# Tuning a nanobody against the Sinorhizobium CI repressor

The target is the CI repressor from Sinorhizobium: MNASKQNLSTDPRAIACEAAKTRAGGAKFLAQRLGVSRQLVHAWKIIPAKHVLRVERETGISCHILRPDVFGPAPVNKEAAE

The starting nanobody, numbered sequentially along its chain: EVQVVESGGGLVQPGGSLRLSCAASGFPSSVRIYLFGWYRQAPGNQHERVAIIFNDGFTMYPDSVKGRFTISRDNAKNTGYLQMNSLKSEDTAVYYCAALLSSHLNSAYWGQGTQVTVSS

This is the structural model for those sequences.
């Protein structure tokens, strides 16, 4: 949102999408795990809402990071609740 | 208020090394830094992401710096680091740190930048 003001524009959802593909071993392997075409996954700039929970399960990246606009902010401090 | 402050930039000869630091502060102890990112911008160029580290230690690098740059973090100090080795003239840029807090996952907090100049 505000990063473009400093010419440092980045979308955290886009970073998370790239990370999901990387953790899965590439778009091909993520697509195999999701049961969708490799070409579709390769084209994703952000994870589509309908796939987010499956991607979280396959990659370990929180749905709140993958799509905060859909799932809201992460629950405060799950790990600090110890 | 949340602050992100870079340090460690400077002038170095080709082949040299620098270590950048990124200290994040101004948030409650219940808030964690989900990721640190390092970005750079040279005059006349768009910003380039050069390293990301997640809270679990997972890292990503573009090919342009892979093998030469290493991102790390010290969660107890809320600090991220970028070790830059084998520096080249094309690494000359302002380096910016970004921190994504667990309480504000929609946008990152950015530092003011630190200049890195690689020149003989």

Every structure and verdict here is computed, with nothing measured at the bench.

## 1. What does S30R do in CDR1?

The binder's Ser30 only grazes the target's Val76.

Prediction: Binding is expected to stay about the same, so the starting design remains the current lead. Arg30 reaches far enough to rest against Val76, but the added contact seems to count for little.

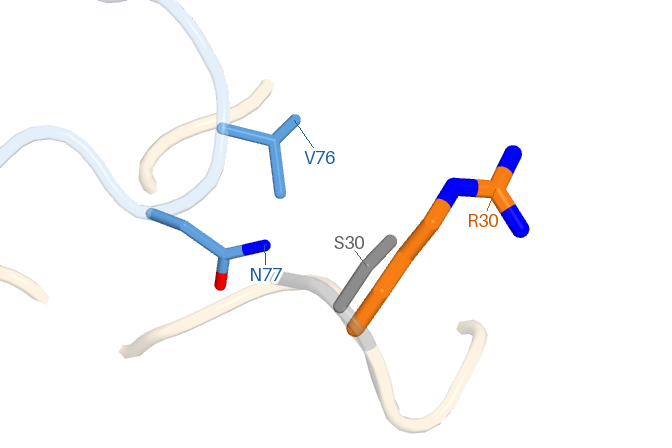
S30R beside target Val76 and Asn77, with the old side chain gray, the new one orange and target residues blue. These views use one predicted model apiece and draw its polar contacts as dashes; the text counts only contacts that most of the models share.

## 2. Does the hydroxyl added by F54Y matter?

In the binder's CDR2, Phe54 lies against the target's helical residues Ile15 and Ala19.

Prediction: The swap is computed to be neutral and is not kept. The binder shifts, and Tyr54 hydrogen-bonds to the target backbone at Pro12 and Ala16 while touching Pro12, Ile15 and Ile65. One arrangement may simply replace an equally good one.

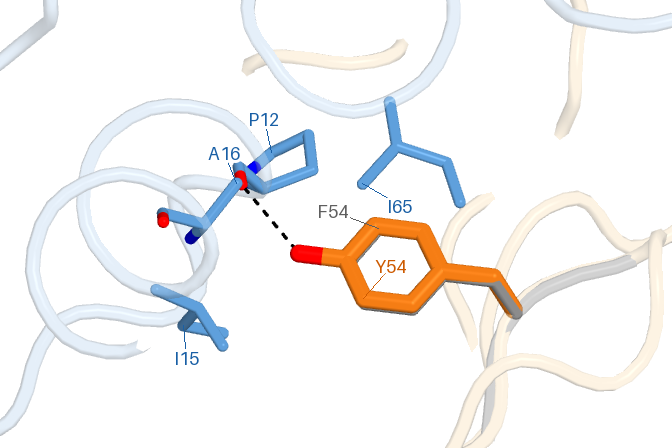
F54Y with target Pro12, Ile15, Ala16 and Ile65, the old binder overlaid on the new placement.

## 3. How does an aromatic ring fare in I52F?

Ile52, also in CDR2, makes a hydrophobic contact with the target's Ile15.

Prediction: This mutant is expected to be a weaker binder and is dropped. It has no reliable placement on the target, so its contacts are unknown. The ring may be too bulky for the space isoleucine fills.

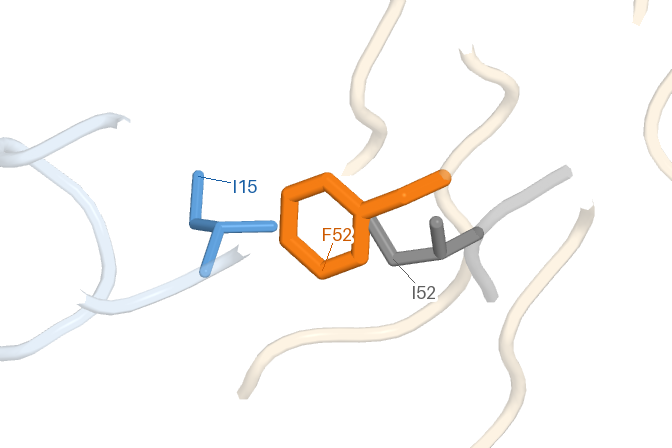
I52F beside target Ile15.

## 4. What happens when L35K adds a charge?

Leu35 in CDR1 also leans on the target's Ile15.

Prediction: The mutant is predicted to bind far more weakly, so leucine stays. No dependable complex emerges, plausibly because burying a charged lysine against a hydrophobic side chain is costly.

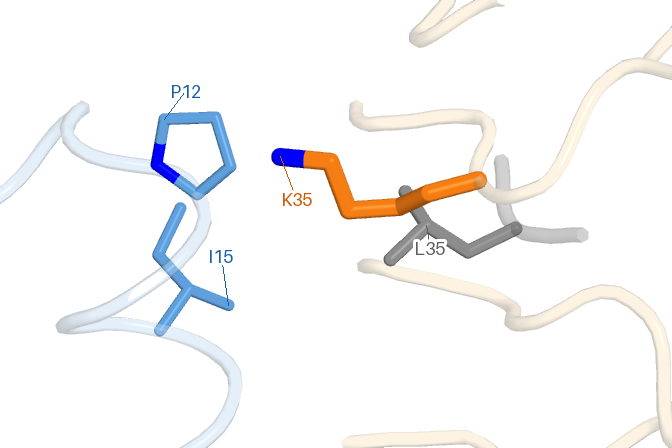
L35K near target Pro12 and Ile15.

## 5. What comes of trading a ring for an acid in F58E?

Phe58 in CDR2 covers Ala19, Thr22 and Arg23 on the target helix.

Prediction: Computed binding hardly changes, and the current lead stands. Glu58 forms a salt bridge with Arg23, and the binder shifts, moving its Ile52 from target Ile15 to Ala19. The charge pair may offset the loss of the ring.

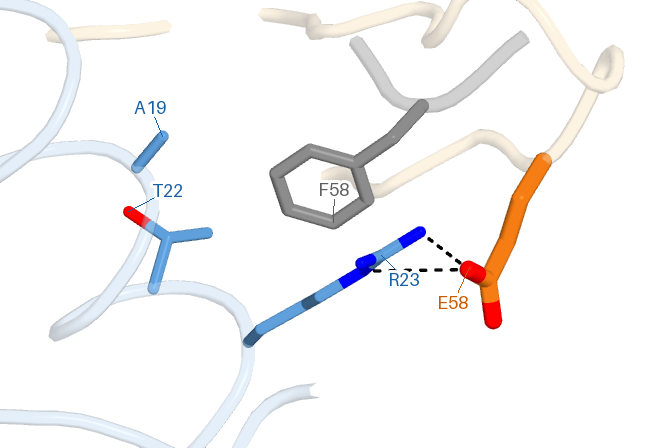
F58E with target Ala19, Thr22 and Arg23.

## 6. How does a flexible chain fare in I52M?

Here methionine replaces the binder's branched Ile52, which touches target Ile15.

Prediction: The swap is computed to be unfavorable and is set aside. Again the binder cannot be placed with confidence. Since phenylalanine and methionine are both hydrophobic, this position probably depends on isoleucine's compact shape.

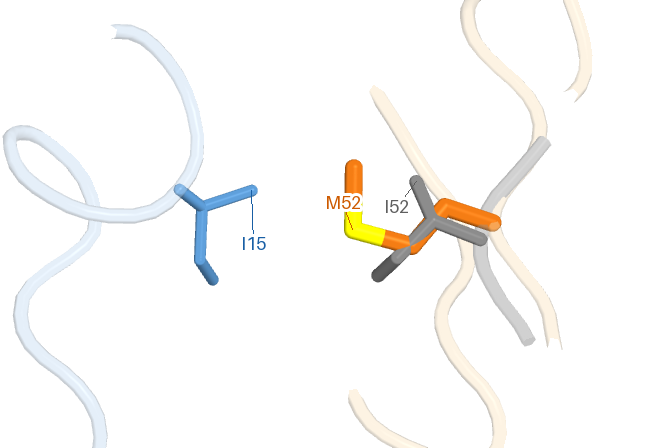
I52M next to target Ile15.

## 7. What does Y34I change?

Tyr34 in CDR1 sits against Ile65, in another helical stretch of the target.

Prediction: This mutant is predicted to bind more tightly and becomes the current lead. Ile34 touches the same Ile65. A smaller, purely nonpolar side chain may fit that aliphatic neighbor more neatly.

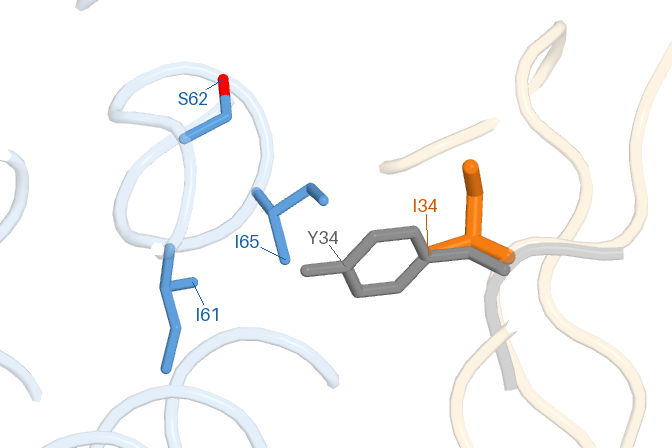
Y34I with target Ile61, Ser62 and Ile65.

## 8. Does the extra bulk of N106W matter?

In the current lead, Asn106 of CDR3 contacts the target's Pro68.

Prediction: No real change in binding is expected, and asparagine stays. Trp106 spans both Pro68 and target Asp69, but an acidic side chain may offer the large ring little reward.

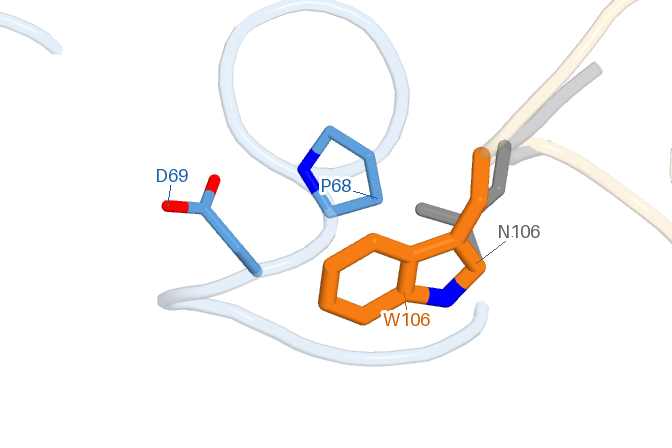
N106W beside target Pro68 and Asp69.

## 9. What does S102K do in CDR3?

The binder's Ser102 lightly brushes the target's Ala74 and Val76.

Prediction: The mutant is expected to be a much weaker binder and is discarded. Lys102 only skims Ala74, and the binder shifts. It gains contacts with target Leu8 and Ile15, but its Leu105 leaves target His64 and its Asn106 leaves target Pro68. The long, charged chain may unseat CDR3.

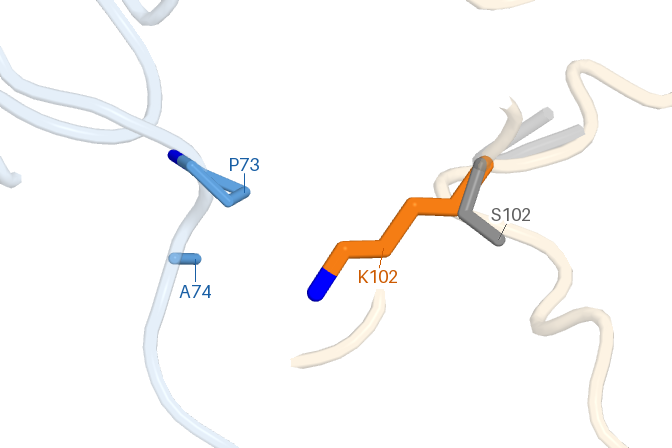
S102K near target Pro73 and Ala74, the old binder overlaid on the new placement.

## 10. What happens when R32I removes a charge?

Arg32 in CDR1 rests against the target's Ala80.

Prediction: Binding is computed to be roughly unchanged, so the swap is not carried forward. The binder shifts and Ile32 finds no lasting partner, suggesting that the Ala80 contact contributes little.

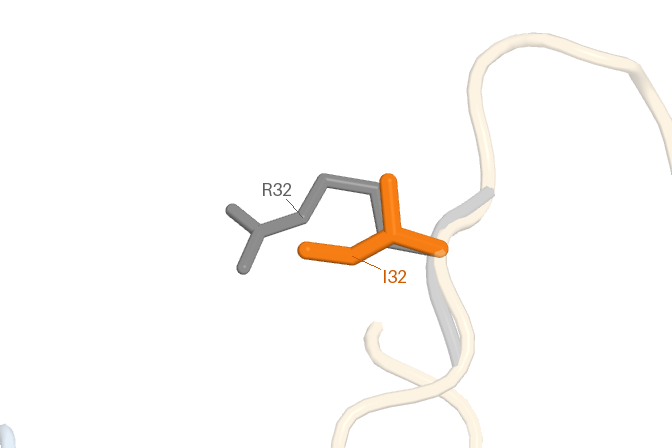
R32I, the old binder overlaid on the new placement, with no target residue near enough to draw.

## 11. How does a small polar residue fare in L105S?

Leu105 in CDR3 nestles against the target's His64 and Pro68.

Prediction: This mutant is predicted to bind more weakly, and leucine is retained. Ser105 makes only glancing contacts, and as the binder moves, its framework residues Tyr39 and Arg49 lose their hydrogen bonds to the backbone of target Ser9. Serine is probably too small and polar to anchor the loop.

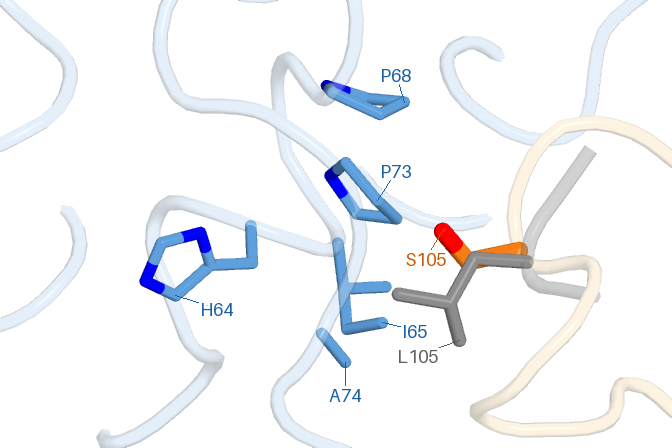
L105S with target His64, Ile65, Pro68, Pro73 and Ala74.

## 12. What does an acid do in M60E?

Met60 in CDR2 lies across the target's Glu18 and Ala19.

Prediction: The swap is computed to be strongly unfavorable and is rejected. There is no trustworthy complex to inspect, but repulsion from Glu18 and lost hydrophobic contact are likely causes.

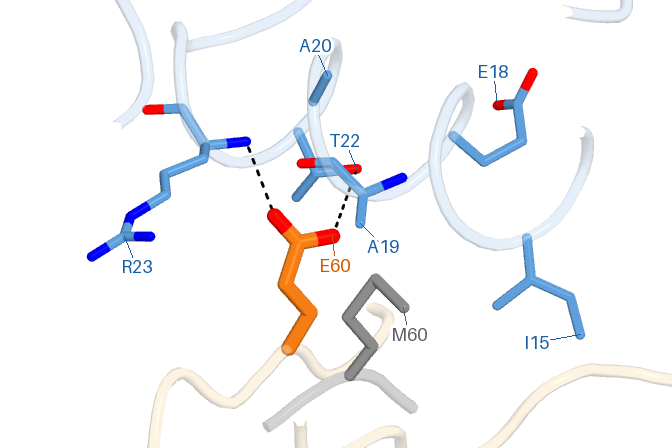
M60E near target Ile15, Glu18, Ala19 and Thr22.

## 13. Does N55R make a difference?

Asn55 in CDR2 has no consistent contact with the target.

Prediction: The mutant is expected to be a stronger binder, so N55R joins Y34I in the current lead. Arg55 has no steady partner either, though binder Tyr39 now rests against target Ser9. These contacts do not clearly explain the gain.

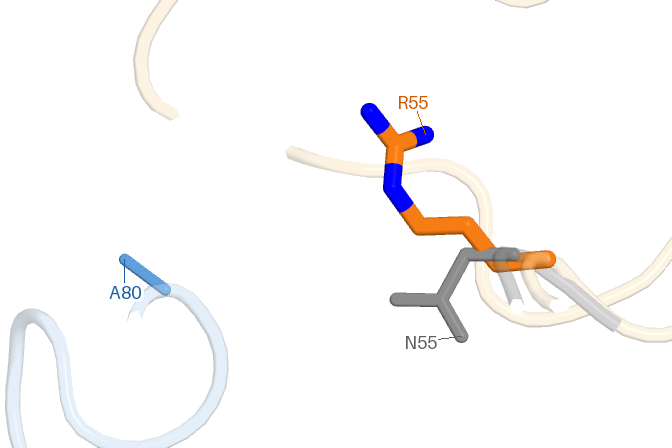
N55R near target Ala80.

## 14. How does F58M compare with the ring?

The binder's Phe58 still covers target Ala19, Thr22 and Arg23.

Prediction: Weaker binding is predicted, so phenylalanine stays. Met58 touches the same residues, while binder Tyr39 no longer nestles against target Ser9. Methionine may fall short because it offers neither the ring's rigid face nor glutamate's compensating salt bridge.

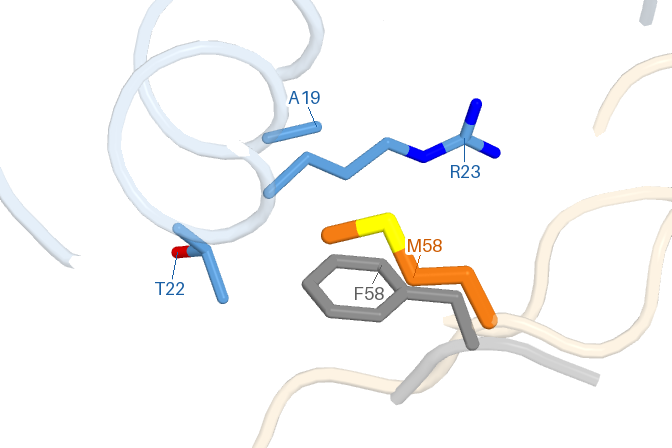
F58M with target Ala19, Thr22 and Arg23.

## 15. What does a long, charged chain do in L105R?

This swap replaces the CDR3 leucine that meets target His64 and Pro68.

Prediction: The mutant is predicted to bind far more weakly and is left behind. Arg105 holds no stable contact, and the binder shifts, with new contacts elsewhere apparently failing to compensate. Together with L105S, this suggests that the site needs a hydrophobic side chain.

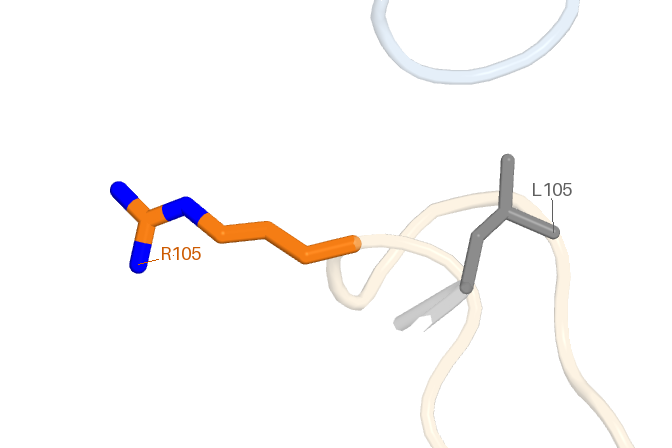
L105R, the old binder overlaid on the new placement, with no target residue near enough to draw.

## 16. What does a larger side chain do in A108L?

Ala108 in CDR3 only just reaches the target's Pro12.

Prediction: The swap is computed to be favorable and enters the current lead. Leu108 settles against target Thr10 and Pro12, probably filling space that alanine leaves open.

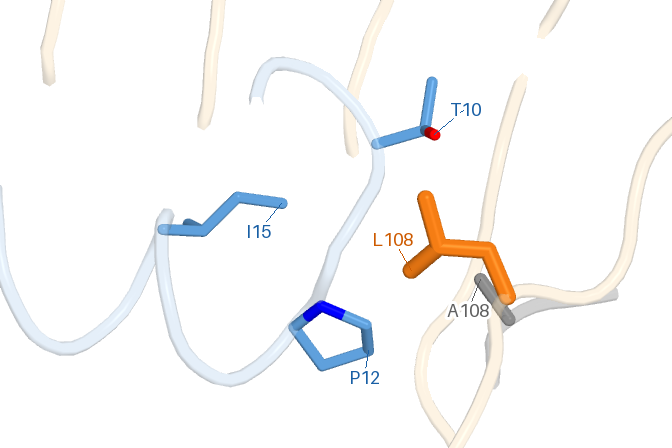
A108L with target Thr10, Pro12 and Ile15.

## What this target wants from a binder

The best design carries Y34I, N55R and A108L: EVQVVESGGGLVQPGGSLRLSCAASGFPSSVRIILFGWYRQAPGNQHERVAIIFRDGFTMYPDSVKGRFTISRDNAKNTGYLQMNSLKSEDTAVYYCAALLSSHLNSLYWGQGTQVTVSS

It is predicted to bind far more tightly than the starting nanobody, and its interface is modelled with confidence.

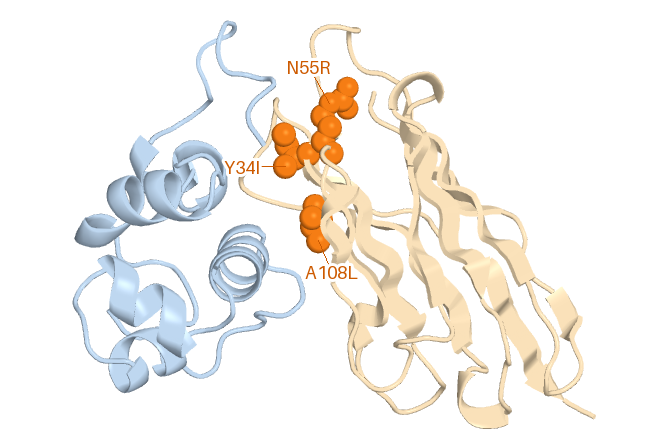
The final complex, with the target pale blue, the binder pale orange and the side chains changed by Y34I, N55R and A108L as orange spheres.

The predictions favor well-fitted hydrophobic side chains on three target patches. Along the helix from Ile15 to Arg23, the binder supplies branched Ile52, aromatic Phe54 and Phe58, and uncharged Met60. Around target His64, Ile65 and Pro68, it uses aliphatic Ile34 and Leu105. Target Thr10 and Pro12 are covered by binder Leu100, Leu108, Tyr39 and Trp110, of which only position 108 is varied here.

Polar contacts complete the final model. Binder Tyr39 and Arg49 hydrogen-bond to the backbone of target Ser9, while binder Arg49, Asp56, Arg32 and Arg55 form salt bridges with target Glu18, Arg23, Glu79 and Glu82, respectively. That last pair hints that N55R may benefit from the target's acidic tail.

The predictions argue against lysine at binder positions 35 and 102, glutamate at 60, serine or arginine at 105, phenylalanine or methionine at 52, and methionine at 58. Charge appears acceptable where an opposite charge awaits, as with binder Glu58, and extra contact alone, as at positions 30 and 106, brings no predicted gain.